The binder, a nanobody, covered a mostly helical surface of its target, an HTH tetR-type domain-containing protein from Bacillales. Charged and polar side chains dominated this surface, with nonpolar ones among them. All structures and outcomes below were predicted computationally, and none was checked by experiment.

Target sequence: MREKIIAASIELFEQNGFSETSIQDIVDALGVTKGTFYYYFKSKEELLMDIHLRYIEGLLREQQRIINDGRRSVREKLYAIVYMLIHNVERQGRQARIFFREMKHLNEEHLQKVKEKRDLFRYQLQALIEDGMKSGELRRDLSPSIAALTVLGAANWSYHWFRPDGGLTDAEVAKQMITILIDGMGPAS

Starting nanobody: QVQLVESGGGLVQAGGSLRLSCAASGFTVSNYEMHWYRQAPGKEREWVAAISGRGGSTHYADSVKGRFTISRDNAKNTVYLQMNSLKPEDTAVYYCNVYARDSSGEWEDYWGQGTQVTVSS

Co-folded model of the target and the binder:
């Protein structure tokens, strides 16, 4: 039942917005009562927090698997992370849209929990870049924090424009983004 | 296979210091991001610190930043947590963690048994 409430709420929040969706709307979609909702969630805001945490925790696990793969270079890991973020638009588009659009509706306590996970995700990427700079795989004359924000900014913005049927695949887009970010748009040397 | 064994916990007065150790076996610590977590009685487990693989970049929770230092010794395959300026709020069981591939190729969280840190006022 908890998972059914989450799934229905993701659909309603994505379609109608968080503020415009009532608890009554959610329970009506499932044929249950408000009492059933309150058994699992203390409020609509707690439910929104749970949706946000599930999304970022899933991304954290995938990034951890990429970073901890000893067979990959830093470049290959950066490609895989960018690919993961773009591919996620295709796989979890509703959750991604809610994550970027509706975070403003979390109360301060719930927002802090989500921010901690988001900051850890950014830290892991920054640490990968720092490791690449220390090893000589990446140039050393850049800010690791700016580099991490740039990678995330480019990849996350894809939820606004990437279409799976739009002529380039997620893999092709990820490859071009990593080529631009690592090798640049200048003429080849 | 993968094992983590924490040690170095104990009772210490506020303002004091402790150094925790996490001895690892079954993998090479310098190939993985390693973490410290802690859990106070009746509370959720919370993240404390991380050290990245090869380059050893470090990151900390805001509550411990400036007081705690994560480090490792690759020759001993051991991760450390140096805890300075300890407060009663730091009282918890401290866990070492790695997310790594087991012998069958499956990704798993590995935790040690934990080491108790108690900070008296």
């Amino acid at each position: 039942m908890r998972e059914k409430i989450i799934a229905a709420s993701i659909e309603l929040f994505e379609q109608n917005g968080f503020s415009e969706t009532s608890i009554q709307d959610i329970v009506d979609a499932l044929g249950v009562t408000k009492g059933t909702f309150y058994y699992y969630f203390k409020s609509k805001e707690e439910l929104l927090m749970d949706i946000h945490l599930r999304y970022i925790e899933g991304l954290l696990r995938e990034q951890q698997r990429i970073i901890n793969d000893g067979r990959r270079s830093v470049r290959e890991k950066l490609y895989a992370i960018v690919y993961m973020l773009i591919h996620n638009v295709e796989r979890q588009g509703r959750q991604a849209r809610i994550f970027f659009r509706e975070m403003k509706h979390l109360n301060e306590e719930h927002l802090q929990k989500v921010k901690e996970k988001r900051d850890l995700f950014r830290y892991q990427l920054q640490a990968l870049i720092e490791d690449g700079m220390k090893s000589g795989e990446l140039r050393r004359d850049l800010s690791p924090s700016i580099a991490a924000l740039t990678v995330l900014g480019a990849a996350n913005w894809s939820y606004h424009w990437f279409r799976p049927d739009g002529g380039l695949t997620d893999a092709e887009v990820a490859k071009q983004m990593i080529t631009i970010l690592i090798d640049g748009m200048g003429p080849a040397s | 296979q993968v094992q983590l064994v924490e040690s170095g916990g104990g009772l210490v007065q506020a303002g004091g210091s402790l150094r925790l150790s996490c001895a690892a076996s079954g993998f090479t610590v310098s190939n993985y991001e390693m973490h410290w977590y802690r859990q106070a009685p009746g509370k959720e487990r919370e993240w404390v610190a991380a050290i990245s693989g090869r380059g050893g970049s470090t990151h900390y929770a805001d509550s411990v930043k400036g007081r705690f230092t994560i480090s490792r010794d690759n020759a001993k395959n051991t991760v450390y947590l140096q805890m300075n300026s300890l407060k009663p709020e730091d009282t918890a069981v401290y866990y070492c963690n790695v997310y790594a591939r087991d012998s069958s190729g499956e990704w798993e969280d590995y935790w040690g048994q934990g080491t108790q840190v108690t900070v008296s006022s």

Numbering ran sequentially along each chain, without an antibody scheme. Each trial mutated the template, the best binder so far.

## Trial 1

Ser52→Asn + Tyr99→Ser left a much weaker predicted binder. In CDR2, Ser52 had hydrogen-bonded to target Asp131, while Tyr99 in CDR3 had rested against target Arg61, Gln64 and Arg65. The variant could not be placed reliably, possibly because serine was too small to replace the ring.

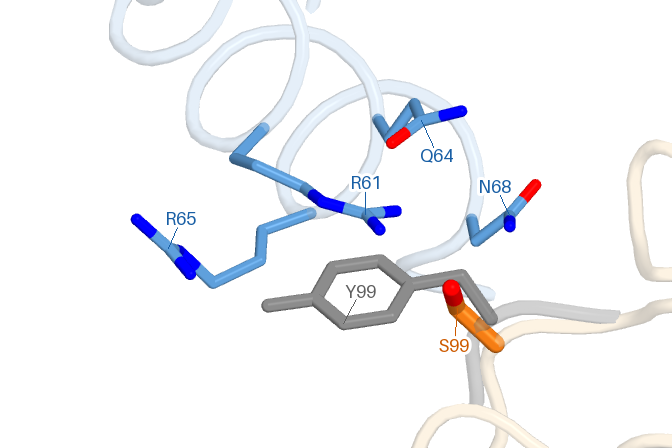
Tyr99→Ser overlaid on the template's pose near target Arg61, Gln64 and Arg65, with the old side chain gray, the new orange and target residues blue. The close-ups each come from a single predicted structure, whose polar contacts are dashed; the text follows the consensus of the predictions, so the two can differ.

## Trial 2

With Ile51→Lys + Tyr99→Arg + Arg101→Lys, the modelled complex weakened sharply. No dependable pose emerged. Binder Arg99 would have faced target Arg61 and Arg65, suggesting repulsion, although a charge replacing Ile51, which had no lasting target contact, might also have disturbed the fold.

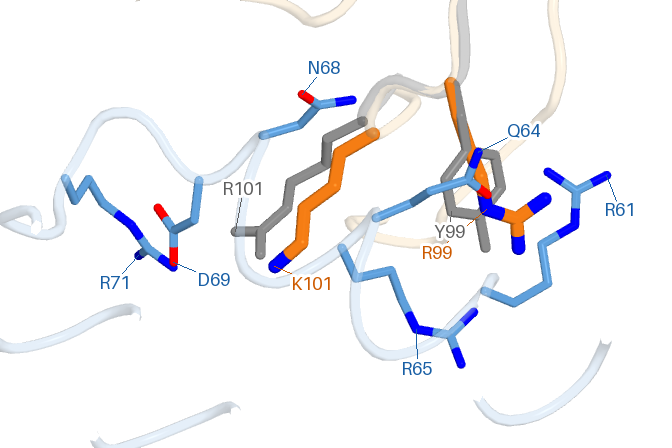
Tyr99→Arg + Arg101→Lys overlaid on the template's pose near target Arg61, Arg65 and Arg71.

## Trial 3

The Thr58→Gln + Tyr99→Ala variant was predicted to bind far less strongly than the template. Its placement was uncertain. Thr58 in CDR2 had made no consistent target contact, so losing the tyrosine's surface and its hydrogen bond to target Arg65 seemed the likelier cause.

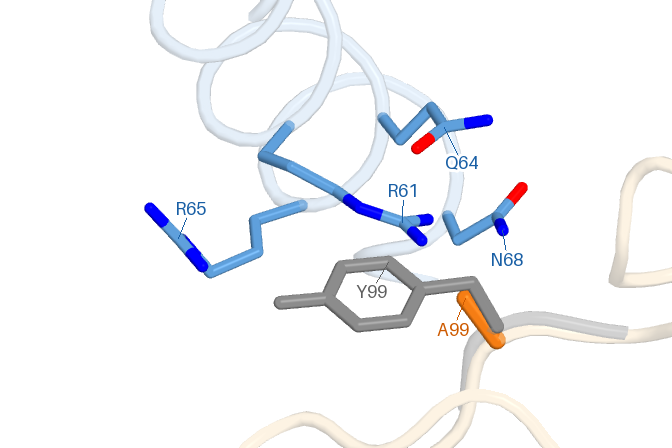
Tyr99→Ala overlaid on the template's pose near target Arg61, Gln64 and Arg65.

## Trial 4

Set against the template, Asn31→Ser + Glu33→Phe showed far superior predicted binding. In CDR1, Glu33 had hydrogen-bonded to target Gln124. Phe33 instead lay against target Ile67, Gln124 and Ala127, keeping the backbone hydrogen bond to Asn68, while binder His35 gained a bond to Gln124.

Position 31 only grazed target Asn68 before and after, so the gain probably came from covering nonpolar surface with a ring in place of a charge. This variant became the template.

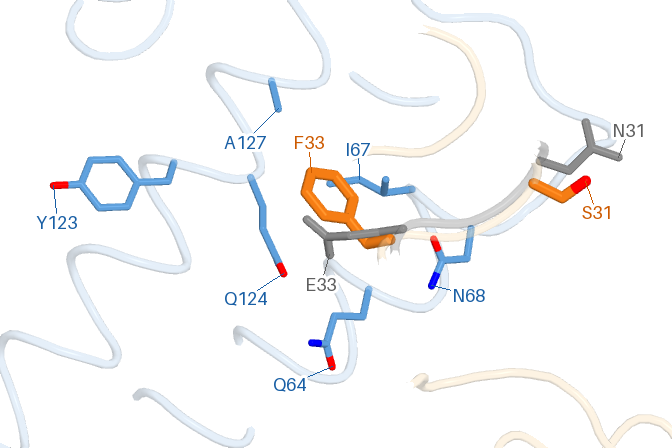
Asn31→Ser + Glu33→Phe with target Ile67, Asn68, Gln124 and Ala127.

## Trial 5

His35→Tyr + Trp107→Glu left predicted affinity about as it was. Tyr35 still hydrogen-bonded to target Gln124 and also leaned on Gln64. In CDR3, Glu107 traded tryptophan's contacts with target Arg65 and Asn68 for a salt bridge to Arg71, but sat near negative Asp69. The pose shifted, gains and losses apparently cancelled, and the template was kept.

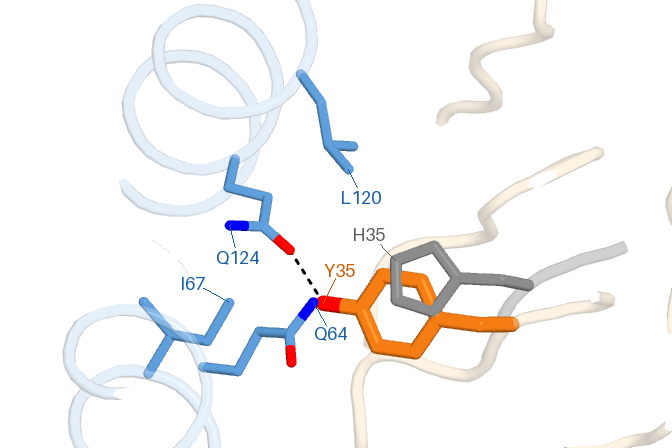
His35→Tyr with target Gln64, Leu120 and Gln124.

## Trial 6

His59→Arg + Tyr99→Ala gave a far weaker binder in the model. Arg59 in CDR2 retained contact with target Tyr123 but lost Gln126. Ala99 still touched target Gln64 and bonded to Asn68 through its backbone, but reached neither Arg61 nor Arg65, again suggesting that this position needed bulk.

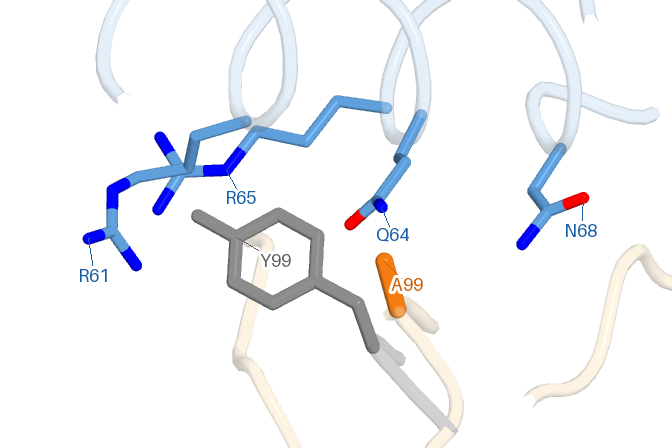
Tyr99→Ala with target Arg61, Gln64, Arg65 and Asn68.

## Trial 7

Owing to Tyr32→Trp + Phe33→Leu + Arg101→Gln, the predicted complex weakened greatly. Trp32 met target Asn68 as tyrosine had, while Leu33 kept Ile67 and Gln124 but fell short of Ala127. Gln101 removed a positive charge near target Arg71 and formed no lasting contact. These changes did not readily explain so large a loss.

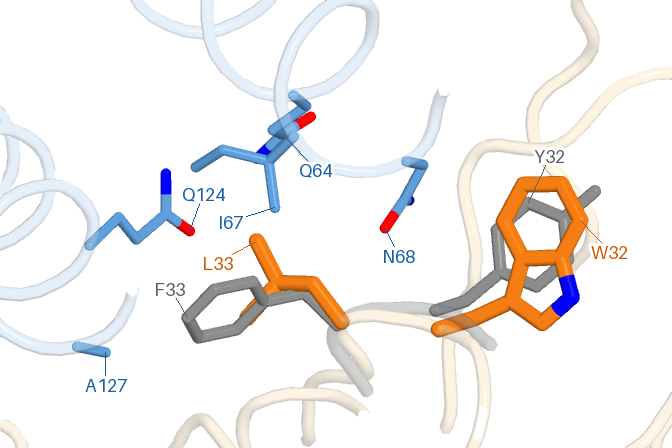
Tyr32→Trp + Phe33→Leu with target Ile67, Asn68, Gln124 and Ala127.

## Trial 8

The Gly56→Ser + Ser57→Val + Asp109→Ser variant appeared, by prediction, to bind much less strongly. No trustworthy pose was found. In CDR2, valine lacked the hydroxyl of Ser57, which had hydrogen-bonded to target Glu130, Asp131 and Lys134, and replacing Gly56 may have strained the loop. In CDR3, serine could not maintain Asp109's salt bridge to target Arg61.

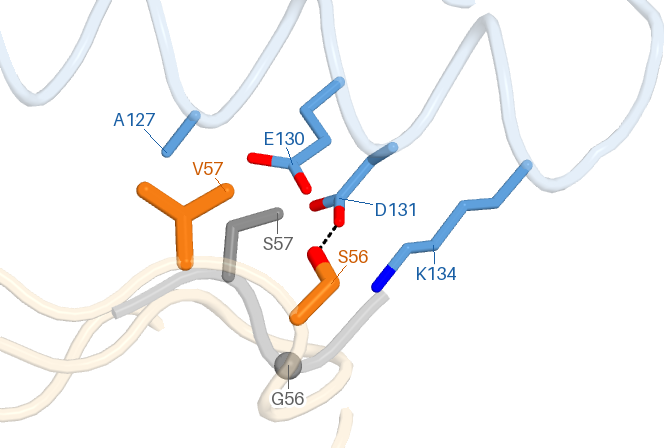
Gly56→Ser + Ser57→Val with target Glu130, Asp131 and Lys134.

## Trial 9

For Ser57→Ile + Tyr99→Gln + Asp109→Glu, computed binding was far inferior to the template's. Ile57 touched target Ala127 and Glu130 but lost serine's hydrogen bonds. Gln99 hydrogen-bonded to target Gln64, Arg65 and the Arg61 backbone, yet offered less packing. Glu109 kept its charge but lost the salt bridge to target Arg61, so reach and geometry seemed to matter for that pairing.

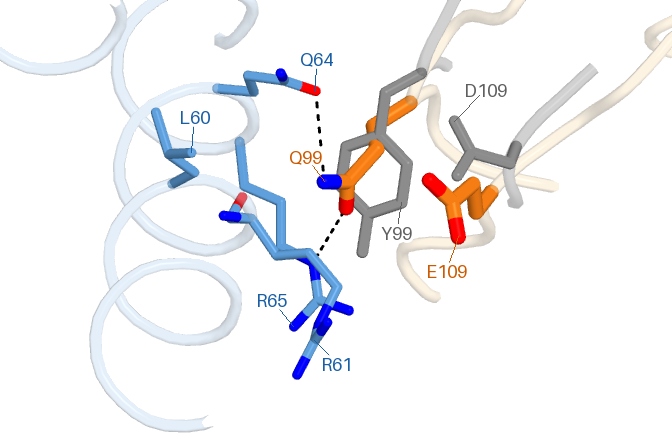
Tyr99→Gln + Asp109→Glu with target Arg61, Gln64 and Arg65.

## Trial 10

Phe33→Leu + His59→Thr + Asp109→Ser left expected affinity essentially unchanged. Leu33 lost target Ala127, Thr59 kept Tyr123 but lost Gln126, and Ser109 gave up the Arg61 salt bridge. A new bridge from binder Arg54 to target Glu137 may have compensated. Neither the ring at 33 nor the charge at 109 appeared indispensable, but the template stayed.

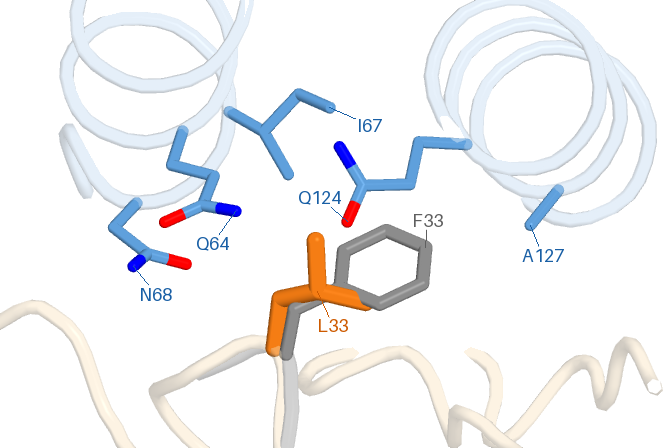
Phe33→Leu with target Ile67, Gln124 and Ala127.

## Trial 11

Phe33→Asn + Trp107→Asn made for a much weaker predicted binder. The pose could not be resolved. Small amides had replaced the rings covering target Ile67 and Ala127 on one side and Arg65 and Asn68 on the other, presumably sacrificing buried surface.

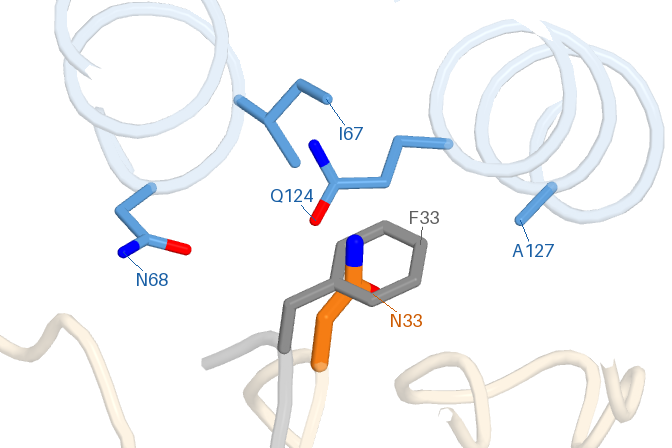
Phe33→Asn with target Ile67, Gln124 and Ala127.

## Trial 12

With Phe33→Leu + His35→Leu + Ser57→Lys, the computed complex weakened severely. It had no reliable arrangement. Since Leu33 had been tolerated in trial 10, suspicion fell on Leu35, unable to hydrogen-bond to target Gln124, and Lys57, a long cation near target Lys134.

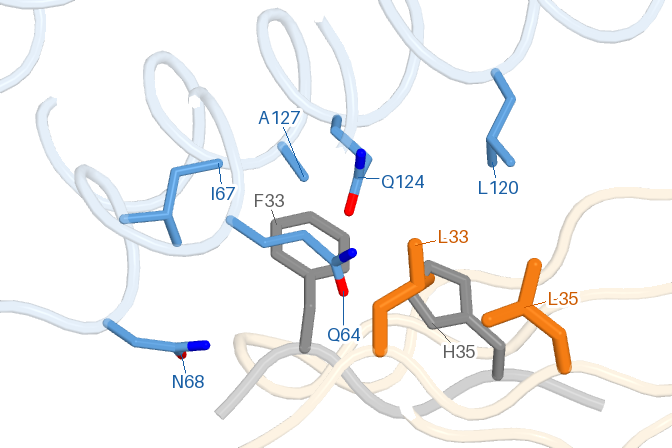
Phe33→Leu + His35→Leu with target Gln64, Ile67, Leu120 and Gln124.

## Trial 13

The Phe33→His + Ser52→Lys + Ser57→Phe variant was expected to bind far more weakly. Its position on the target remained unclear. Histidine offered a more polar ring to target Ile67, while bulky replacements for both serines may have crowded CDR2 against the target helix bearing Asp131.

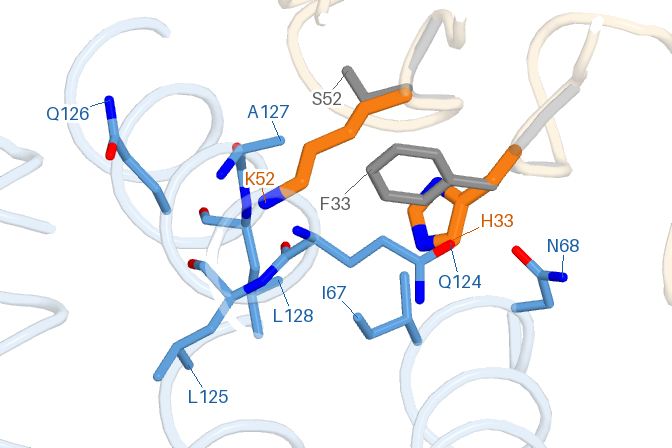
Phe33→His + Ser52→Lys overlaid on the template's pose near target Ile67, Gln124 and Ala127.

## Trial 14

Compared with the template, Phe33→Ile + Ser57→Glu + Arg101→Tyr had much poorer predicted binding. No convincing pose was obtained. Glu57 would have approached target Glu130 and Asp131, making repulsion plausible, but the effects of branched Ile33 and aromatic Tyr101 could not be separated from it.

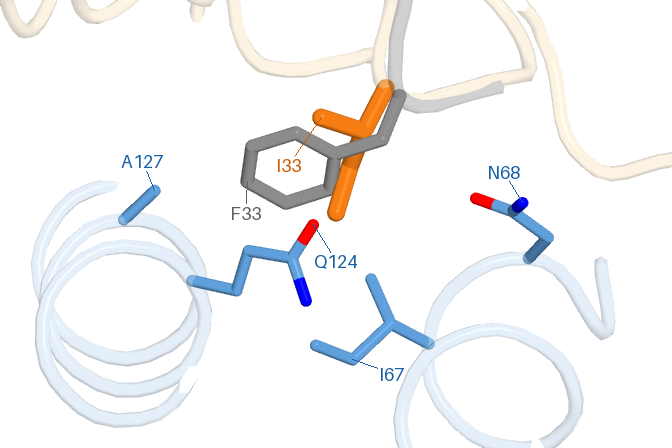
Phe33→Ile with target Ile67, Gln124 and Ala127.

## Trial 15

Tyr32→Ile + Tyr99→Ile + Trp107→Phe improved predicted affinity. Ile32 retained contact with target Asn68. Ile99 lost the hydrogen bond to target Arg65 but still covered Arg61, Gln64 and Arg65, suggesting that nonpolar contact with their aliphatic portions sufficed. Phe107 kept target Arg65 and exchanged Asn68 for Asp69.

The pose shifted: binder Ala50 settled against target Tyr123, and binder Ser52 and Ser57 gained backbone hydrogen bonds with it. Similar contacts had appeared in trial 5 without a net gain, so they were probably not the whole explanation. All three mutations entered the template, none individually credited.

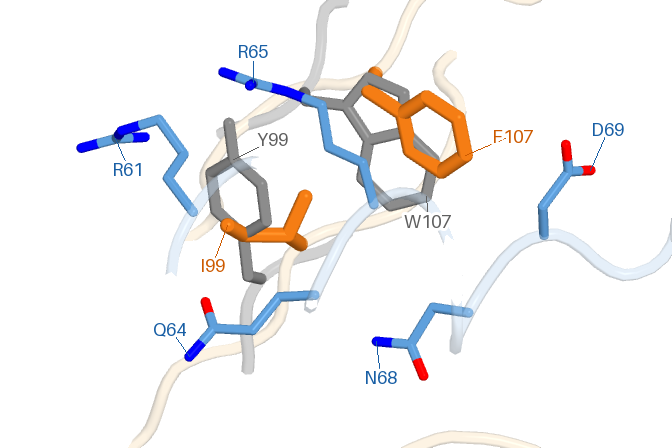
Tyr99→Ile + Trp107→Phe with target Arg61, Gln64, Arg65 and Asp69.

## Trial 16

Arg54→His + Val98→His left a much weaker binder in the prediction. Arg54 in CDR2 had only brushed target Asp131 and Ser135, and His54 brushed Asp131 alone. Position 98 in CDR3 skimmed target Asn68 either way. Binder Arg101 came near target Arg72, a like charge, but the contacts left the size of the drop unexplained.

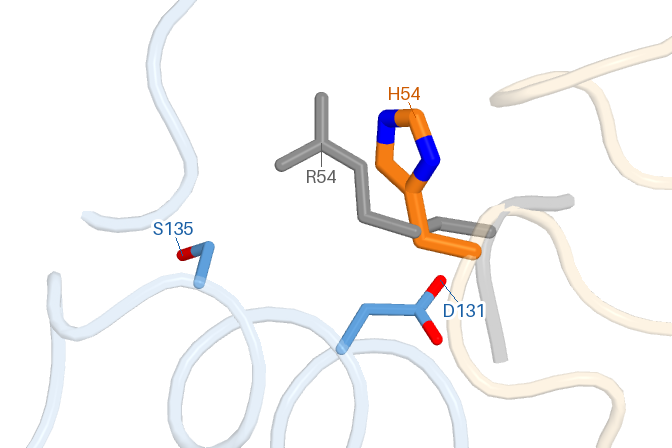
Arg54→His with target Asp131 and Ser135.

## Trial 17

Owing to Phe33→Tyr + Phe107→Trp, the modelled complex weakened. Tyr33 matched phenylalanine's contacts, and Trp107 added target Asn68. However, binder Ala50, Ser52 and Ser57 lost their recently gained contacts with target Tyr123, and binder Glu46 approached target Glu116, another acid. The larger side chains may have seated the binder less favorably.

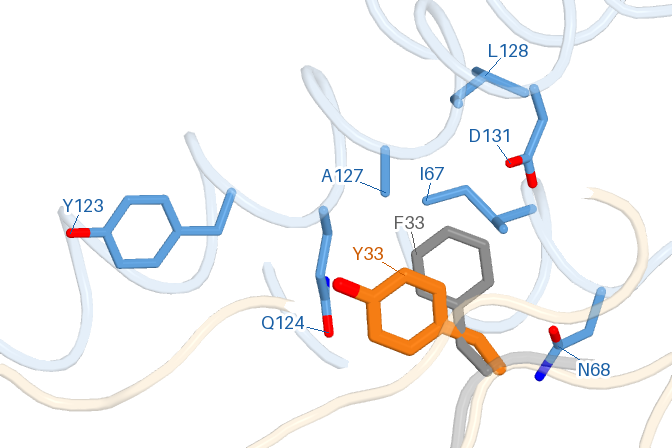
Phe33→Tyr with target Ile67, Tyr123, Gln124 and Ala127.

## Trial 18

The Ile99→Ser + Arg101→Lys variant was predicted to bind less strongly than the template. Ser99 kept target Gln64 and the backbone bond to Asn68 but lost Arg61 and Arg65. Lys101 preserved the salt bridge that Arg101 now made with target Asp69, though it no longer lay against Arg71. Reduced packing at either position could have explained the decline.

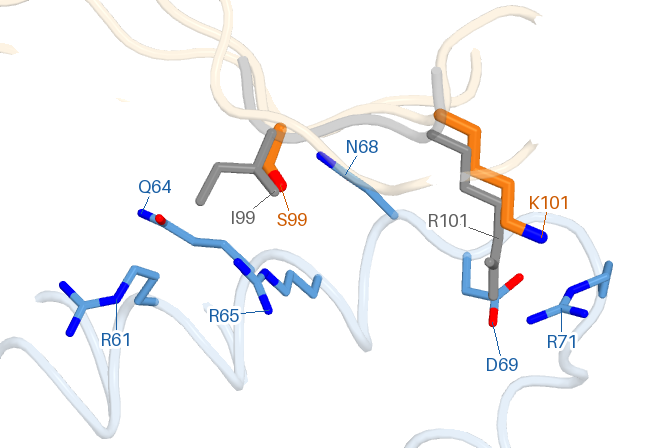
Ile99→Ser + Arg101→Lys with target Arg61, Arg65, Asp69 and Arg71.

## What the predictions favored

The best design, from trial 15, carried Asn31→Ser + Tyr32→Ile + Glu33→Phe + Tyr99→Ile + Trp107→Phe. It had a confidently modelled interface and far stronger predicted binding than the starting nanobody.

Final nanobody: QVQLVESGGGLVQAGGSLRLSCAASGFTVSSIFMHWYRQAPGKEREWVAAISGRGGSTHYADSVKGRFTISRDNAKNTVYLQMNSLKPEDTAVYYCNVIARDSSGEFEDYWGQGTQVTVSS

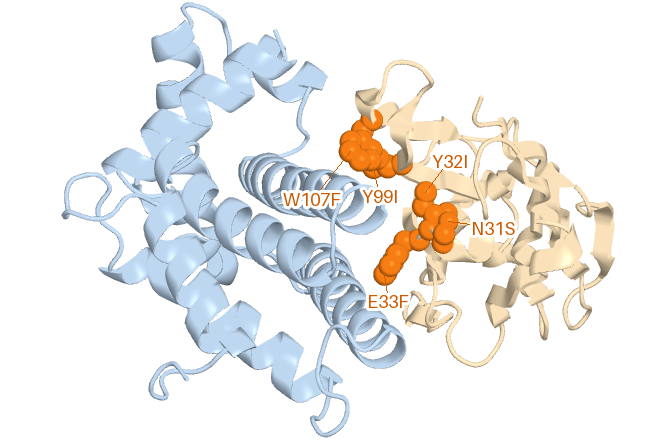
The final complex, with the target pale blue, the binder pale orange and side chains differing from the start as orange spheres.

The predictions favored substantial nonpolar side chains at two binder positions: phenylalanine at 33, over target Ile67, Gln124 and Ala127, and isoleucine at 99, across target Arg61, Gln64 and Arg65. Both also held target Asn68 through backbone hydrogen bonds. Binder Ile32 and Phe107 covered neighboring surface.

Around these, the favored binder kept a hydrogen-bonding side chain at 35 for target Gln124, and small serines at 52 and 57 along the helix bearing Tyr123 and Glu130. Binder Arg101 and Asp109 paired with target Asp69 and Arg61, although the latter bridge seemed expendable.

Because mutations always came in groups, the cautions were inferences: avoid small, polar or positive replacements at binder position 99, polar side chains at 33, and bulky, nonpolar or charged replacements for Ser57.